Substitutions in a minibinder against a bacterial proteasome beta subunit

Target, proteasome subunit beta: MTLAVAIKAVDAIVVAADSRGTIGDPRGLTAVNDTQRKLFQFGNCGLAIAGASEMALAIIDEFGRQGLNQPQDVDAAVAAFAQAAIWSDNWYRGIPTAQRPGALFILGGYRTVGGQSVPLVFLLNSNTAFAPQLANAYPMMAGVPQYAVYLSHRYYDPSMSGDNAAALAEYVISETASQDPKVGGPVKIAKVTPQGYQELTDAQVKALQRRNQTLNKKLKTFFTK

Starting minibinder, 63 residues: MEKMTRATFAYRVARGLAGSEEDFEALIRYAEENGFPYLAQAIKNRLAQRRSLKRFFRRFFRR

Computed backbone of the complex, before any changes:
Amino acid sequence: MTLAVAIKAVDAIVVAADSRGTIGDPRGLTAVNDTQRKLFQFGNCGLAIAGASEMALAIIDEFGRQGLNQPQDVDAAVAAFAQAAIWSDNWYRGIPTAQRPGALFILGGYRTVGGQSVPLVFLLNSNTAFAPQLANAYPMMAGVPQYAVYLSHRYYDPSMSGDNAAALAEYVISETASQDPKVGGPVKIAKVTPQGYQELTDAQVKALQRRNQTLNKKLKTFFTK
Amino acid sequence: MEKMTRATFAYRVARGLAGSEEDFEALIRYAEENGFPYLAQAIKNRLAQRRSLKRFFRRFFRR
């Protein structure tokens, strides 16, 4: 299971996800790995996956195979997903739509019109042939959203900086992971600007995590002493 | 198993991985040979997790 988010800030779109994959066993034991990649550079855009992760990875790999993995802007990225709809339909020819696996993507990037850069976030779902669904509220979330929705309602401000949005993304994913075992592992965070995709290093994410933990400790001390 | 096609590969991967370790190794080989590096690594990770679960069961339960 996944928590993926996209946060529109004044100077960036922040795209972030957890890293946990889970495998069930018929004997009732569950194995986890914390190396499941869910956040990707997609040319100048950021791309996060939820839903059927193996199908989503197949689509991302096929973008590479077809030379469509470096879209110049968000519109080119959306056009690439129209091709992914054709590929996935071919892969499952003869299988009824209701029986096909589902892939879900959050895409964040900029459109440049007349020298203006417009931040756009799209939800792209295999069950609608990846017809682009424009986000109309932020943060946009997929997977296990209930804790992140509450925290975002309290703390998201559309005038926030990209750096503060990255801190919020780390916070909501880590808080979800503390409450739900299906979310976990390293948090991966990227800032998307009109100049392109910039993923935060593991050290940068750990610094955000420590900052957020310090704030949580102050609040806990205030209530419990 | 019949020759692996792209459609069978994508379907097997997208529906969840089941089968023998030899099936997983065939999927990994196909992925590496056909330009699916992200899938190849994901399948390798899943195979390693299955082997870890087998070792756990073998340690605590006699055959």

The site on the target has a helical face, which includes Glu54, Leu57, Asp61, Arg65 and Trp91, and a region of strands and loops running from Gly21 to Phe40. The binder's first helix lies against the helical face, and its third helix reaches across both regions. All structures and outcomes here are computed rather than measured, each effect coming from a comparison of predicted interfaces. Every candidate is made from, and judged against, the best design so far, called the working design.

Is A42G favourable or unfavourable for predicted binding?

Result: Favourable, and A42G is carried forward. In the binder's third helix, Ala42 only grazes target Leu57, while glycine grazes both Leu57 and Glu54. Farther along, binder Gln49 trades a hydrogen bond to the backbone of target Val32 for bonds to Gly21 and Ala31, and binder Asn45 loses its bond to target Thr35. Removing the methyl group may let the helix settle differently against the strands.

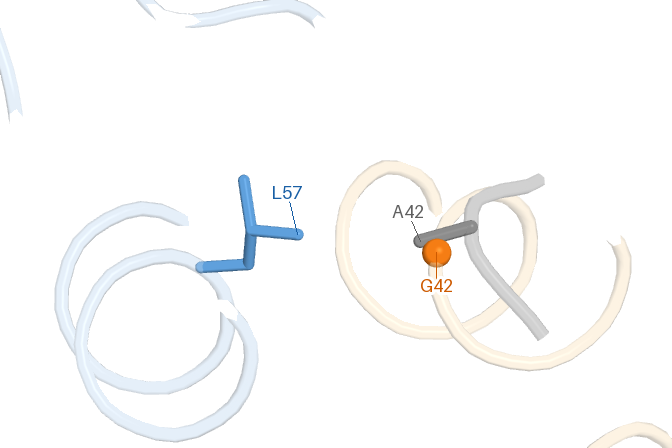
A42G beside target Leu57, with the old side chain gray, the new one orange and the target blue. Only one of the repeated predictions is pictured each time, with dashes for its possible hydrogen bonds; the text follows the consensus of the predictions, so the two can differ.

Would R50K give a better binder than the working design?

Result: No, the prediction is an equivalent binder, so Arg50 stays. This third-helix arginine only brushes target Ile23, and lysine makes no lasting contact. The swap keeps the positive charge and appears to give up little.

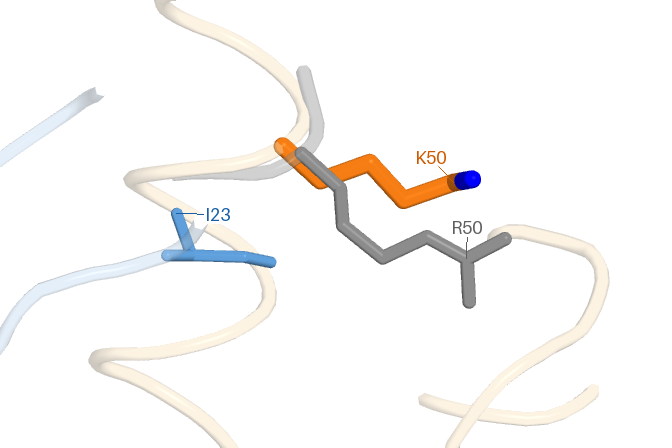
R50K with target Ile23.

Does the candidate with G19V and Q49L retain, exceed or fall short of the working design's predicted binding?

Result: It exceeds it, and both substitutions are kept. In the third helix, Leu49 gives up glutamine's hydrogen bonds but nestles against target Gly21, Thr22, Ile23, Ala31, Val32 and Asn33. This largely nonpolar patch plausibly suits leucine. Binder loop position 19 has no stable target contact before or after, which makes Q49L the likelier cause, although neither change is tested alone.

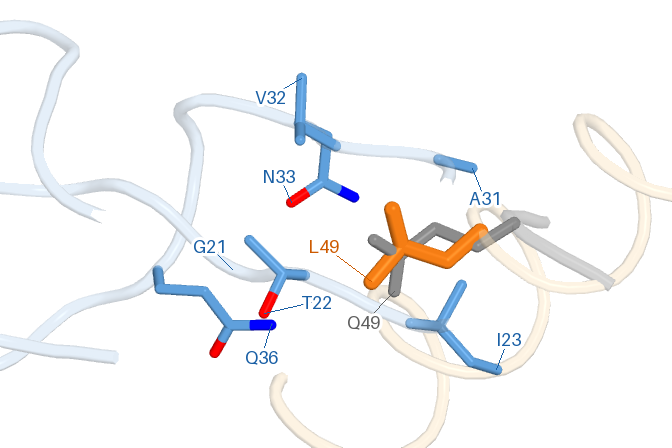
Q49L among target Gly21, Thr22, Ile23, Ala31, Val32 and Asn33.

Do A10L and F36V together undermine what the working design does well?

Result: Yes, predicted binding is far worse. In the binder's loop, Phe36 rests against target Asp61 and Arg65, whereas the shorter valine reaches only Asp61. Binder Pro37 also loses its packing against that aspartate. In the first helix, Leu10 touches target Trp91 as alanine does. Lost aromatic coverage, added bulk at position 10, or both could be responsible.

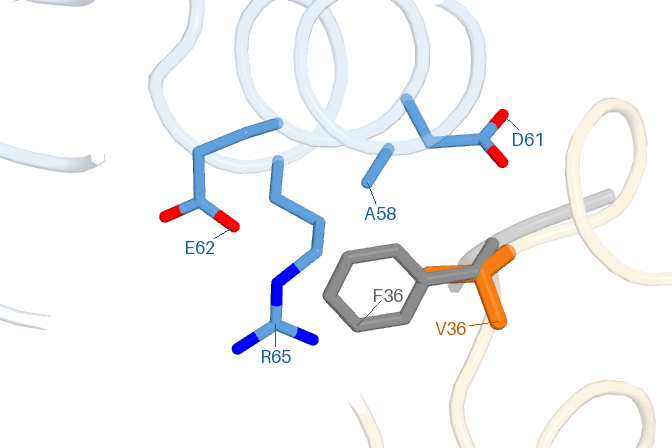
F36V with target Ala58, Asp61, Glu62 and Arg65.

Is the effect of F36E with G42A on predicted affinity positive, negative or null?

Result: Strongly negative. Binder Glu36 forms a salt bridge with target Arg65, but it replaces the aromatic ring and brings a negative charge close to target Glu62. G42A reverses an earlier gain, and binder Leu39 loses contact with target Ala58. Both substitutions may contribute, and the new salt bridge does not rescue the pair.

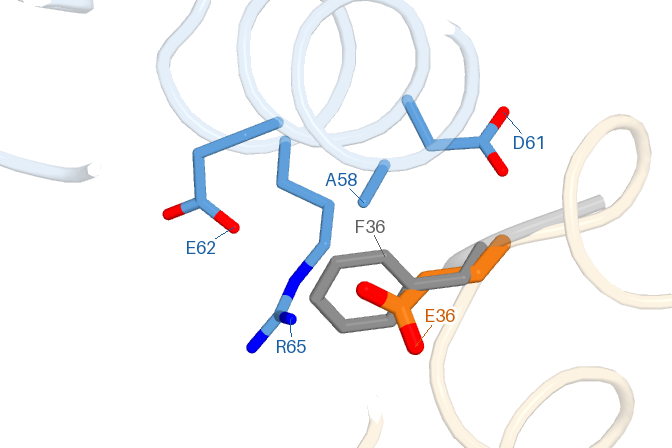
F36E near target Asp61, Glu62 and Arg65.

Does Y38L leave predicted binding intact?

Result: Yes, essentially untouched, and the working design keeps Tyr38. Near the start of the third helix, leucine loses tyrosine's contact with target Arg37 but still meets Phe40, Leu57, Ile60 and Asp61, and its backbone still hydrogen-bonds to Asp61. A sizeable hydrophobic side chain seems sufficient here, even without a ring.

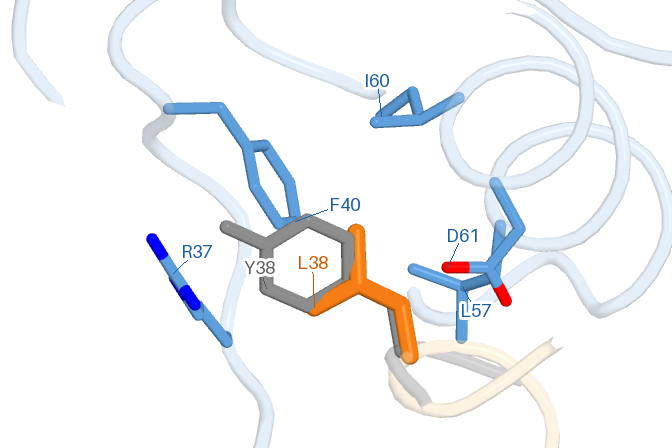
Y38L with target Arg37, Phe40, Leu57, Ile60 and Asp61.

With Val19 and Leu49 now in the binder, is R50K favourable or unfavourable for predicted binding?

Result: Neither; it looks neutral and is not adopted. This time lysine lies against target Ile23, which arginine only skims, but the closer contact brings no evident benefit.

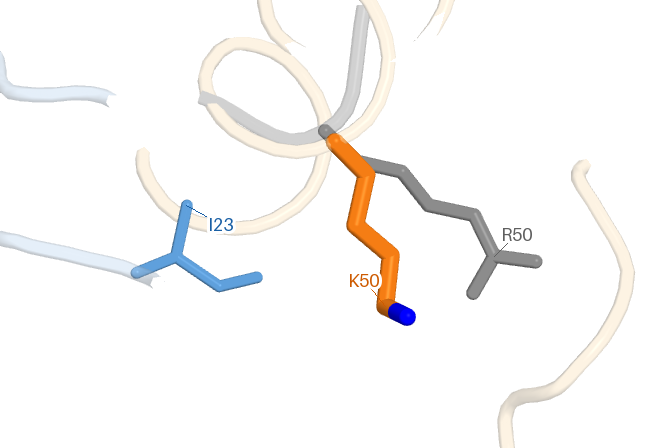
R50K beside target Ile23.

Would R46Q give a better binder than the working design?

Result: No, it is predicted to give a worse one. From the third helix, Arg46 lies against target Glu54 and forms a salt bridge with it. Glutamine, shorter and uncharged, hardly reaches that glutamate, so the lost charge pairing is the likely cost.

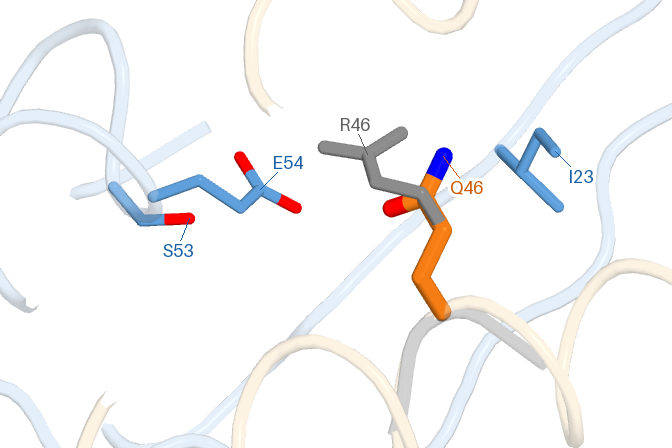
R46Q with target Ile23, Ser53 and Glu54.

Does the L53G candidate retain, exceed or fall short of the working design's predicted binding?

Result: It retains it, and Leu53 stays. This third-helix leucine covers target Leu29, Thr30 and Ala31, while glycine makes only glancing contact with the last two. Binder Phe56 also parts from target Leu29. These contacts apparently add little.

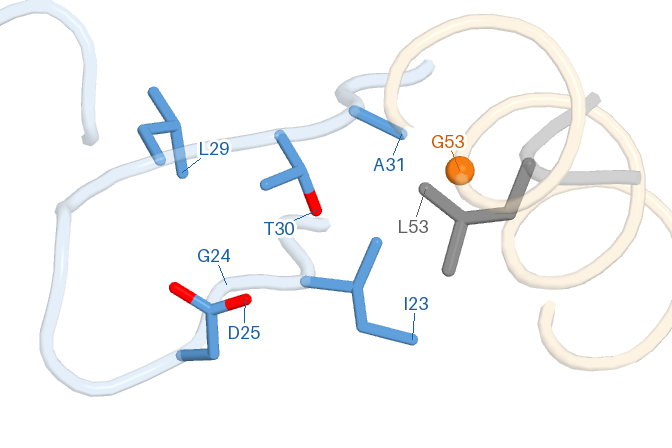
L53G near target Leu29, Thr30 and Ala31.

Does R6Q undermine the working design's predicted binding?

Result: No, it keeps pace, though it is not carried forward. In the first helix, Arg6 forms a salt bridge with target Glu62 but sits near the like charge of target Arg65. Glutamine instead hydrogen-bonds to target Glu62 and Trp91 and leans on the tryptophan. The gains and losses may roughly cancel.

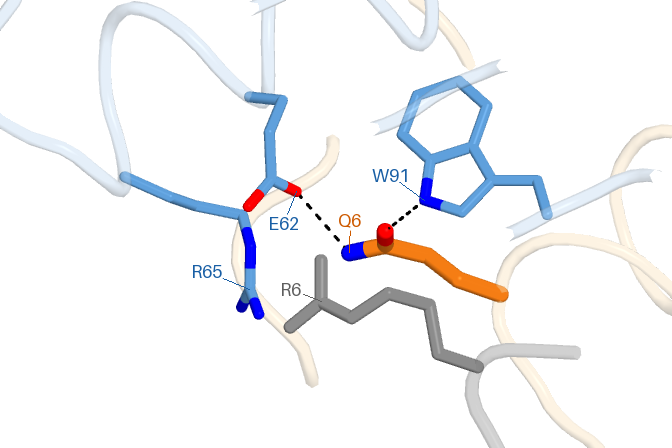
R6Q with target Glu62, Arg65 and Trp91.

Is the effect of Y11L with R46V on predicted affinity positive, negative or null?

Result: Negative, by a wide margin. In the first helix, Leu11 keeps tyrosine's contact with target Ile95 and adds target Tyr92. Binder Val46, however, cannot form the salt bridge to target Glu54. Since R46Q alone is harmful, losing arginine probably explains part of the drop, while the share of Y11L remains unknown.

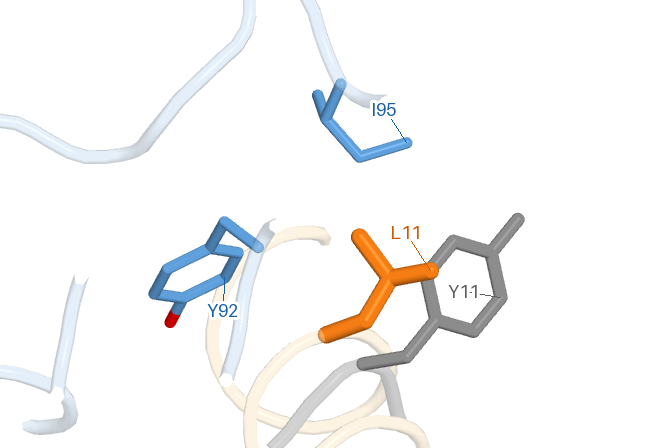
Y11L with target Tyr92 and Ile95.

Do Y38V and L39M together leave predicted binding intact?

Result: No, they impair it severely. Both third-helix residues keep their backbone hydrogen bonds to target Asp61, but Val38 loses target Arg37, Met39 loses target Glu54, and neighbouring Pro37 loosens from Asp61. Y38L loses the same arginine contact harmlessly, so that is an unlikely explanation. Valine's smaller, branched shape, which suits helices poorly, or methionine's different fit may matter more.

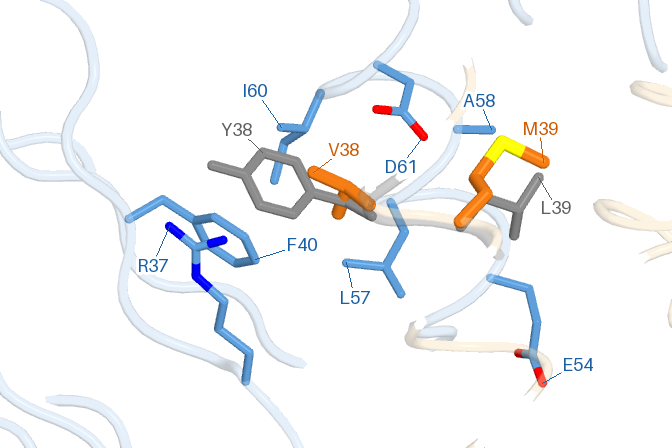
Y38V and L39M with target Arg37, Phe40, Glu54, Leu57, Ala58, Ile60 and Asp61.

Is R50P with L53V favourable or unfavourable for predicted binding?

Result: Highly unfavourable. Binder Pro50 loses arginine's light touch on target Ile23, and binder Val53 merely grazes target Ala31. The binder shifts, and its Leu49 comes away from target Thr22, Ile23 and Val32. Position 50 tolerates lysine and position 53 glycine, so proline distorting the third helix is a reasonable inference, though it is not isolated.

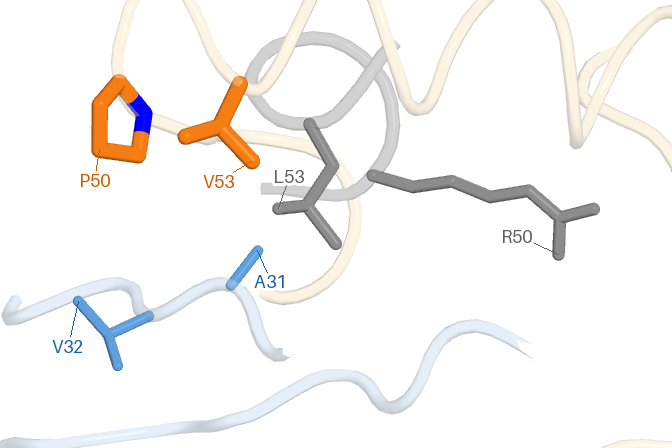
R50P and L53V near target Ala31 and Val32, with the old binder laid onto the new pose.

Would A18P give a better binder than the working design?

Result: Yes, a better binder is predicted, and A18P joins the working design. Neither residue at this loop position holds a target contact, so direct contacts do not explain the gain. In the first helix, Ala7 gains target Trp91 and Tyr92, and Phe9 replaces Val13 against target Glu54. Proline may stiffen the loop and adjust how that helix sits.

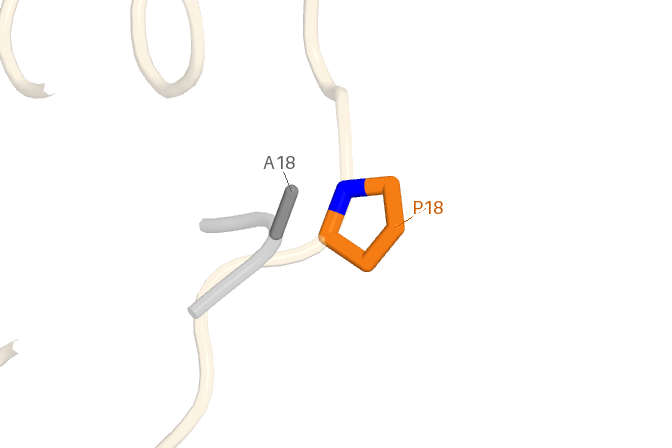
A18P, with no target residue close enough to be drawn.

Does the P37I candidate retain, exceed or fall short of the working design's predicted binding?

Result: It falls short. Binder Pro37 lightly touches target Asp61, and isoleucine adds a backbone hydrogen bond to it, while binder Asn45 loses contact with target Gln36. These contacts do not clearly explain the decline. Proline often suits the first turn of a helix and may help shape the start of the third.

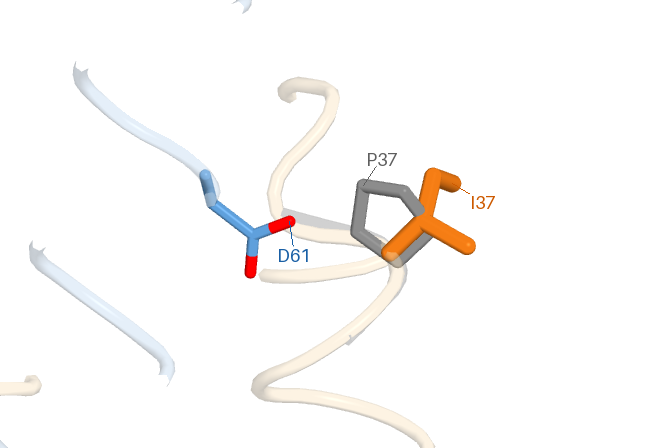
P37I beside target Asp61.

Do L53Y and F57W together undermine what the working design does well?

Result: Yes, predicted binding is worse. Late in the third helix, Tyr53 exchanges leucine's contacts with target Asp25 and Leu29 for Ile23, Gly24 and Thr30. Binder Trp57 keeps target Arg27 but also loses Asp25 and Leu29. The larger rings may fit this surface poorly, though their separate effects are unknown.

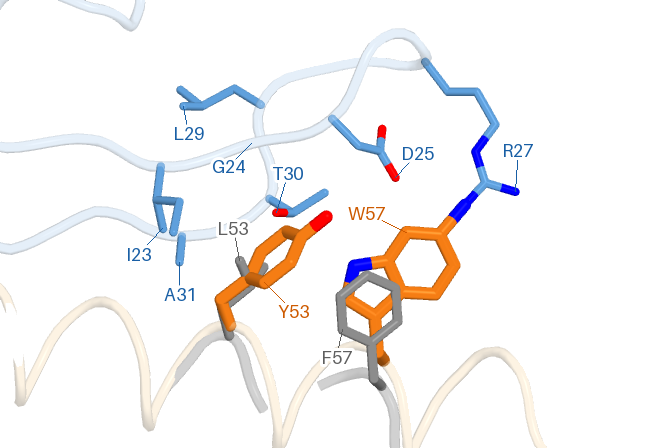
L53Y and F57W with target Ile23, Gly24, Asp25, Arg27, Leu29, Thr30 and Ala31.

Is the effect of G35D with F61I on predicted affinity positive, negative or null?

Result: Strongly negative. In the binder's loop, Gly35 skims target Asp61 and Arg65, and aspartate settles against Arg65. Near the binder's end, Ile61 loses phenylalanine's faint contact with target Leu29. Such small changes do not account for the drop. The loop may need glycine's backbone freedom, but F61I cannot be excluded.

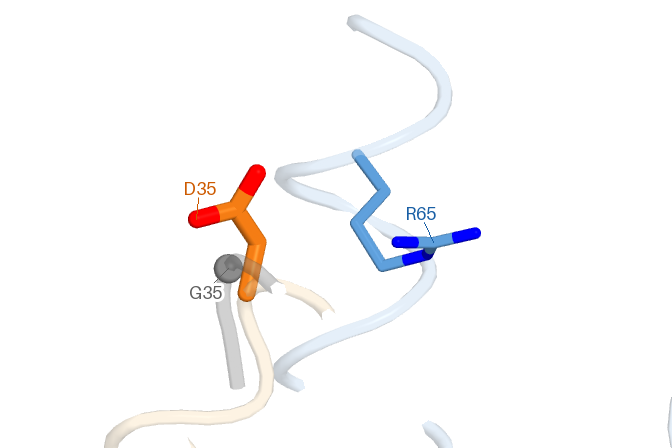
G35D beside target Arg65.

The best design overall carries A18P, G19V, A42G and Q49L. It is predicted to bind far better than the start, and its interface is modelled with confidence.

Final design: MEKMTRATFAYRVARGLPVSEEDFEALIRYAEENGFPYLAQGIKNRLALRRSLKRFFRRFFRR

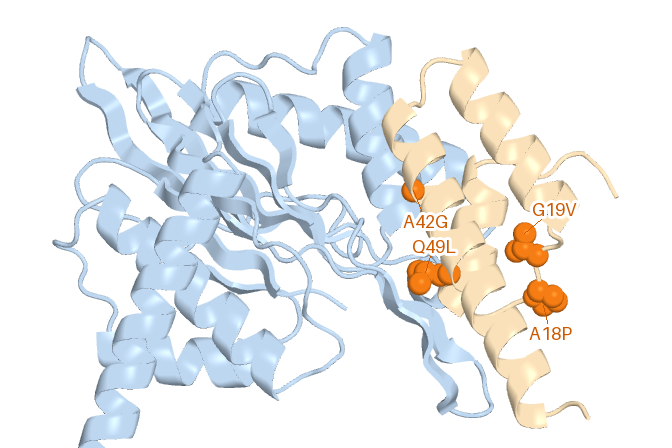
The final complex, with the target pale blue, the binder pale orange and the side chains that differ from the start as orange spheres.

The predictions favour an interface carried mainly by the binder's third helix: a sizeable hydrophobic residue, tyrosine or leucine, at 38, glycine at 42, arginine at 46 to pair with target Glu54, and leucine at 49 against the strands, a gain seen together with binder Val19. They also favour prolines at binder positions 18 and 37, probably for shape. Binder positions 6, 50 and 53 tolerate the single substitutions tried.

The predictions argue against removing the binder's charge at 46 or its proline at 37. On the less certain evidence of paired substitutions, they favour keeping binder Gly35, Phe36 and Leu39 around target Asp61, and avoiding valine at 38, proline in the middle of the third helix, and larger rings at 53 and 57.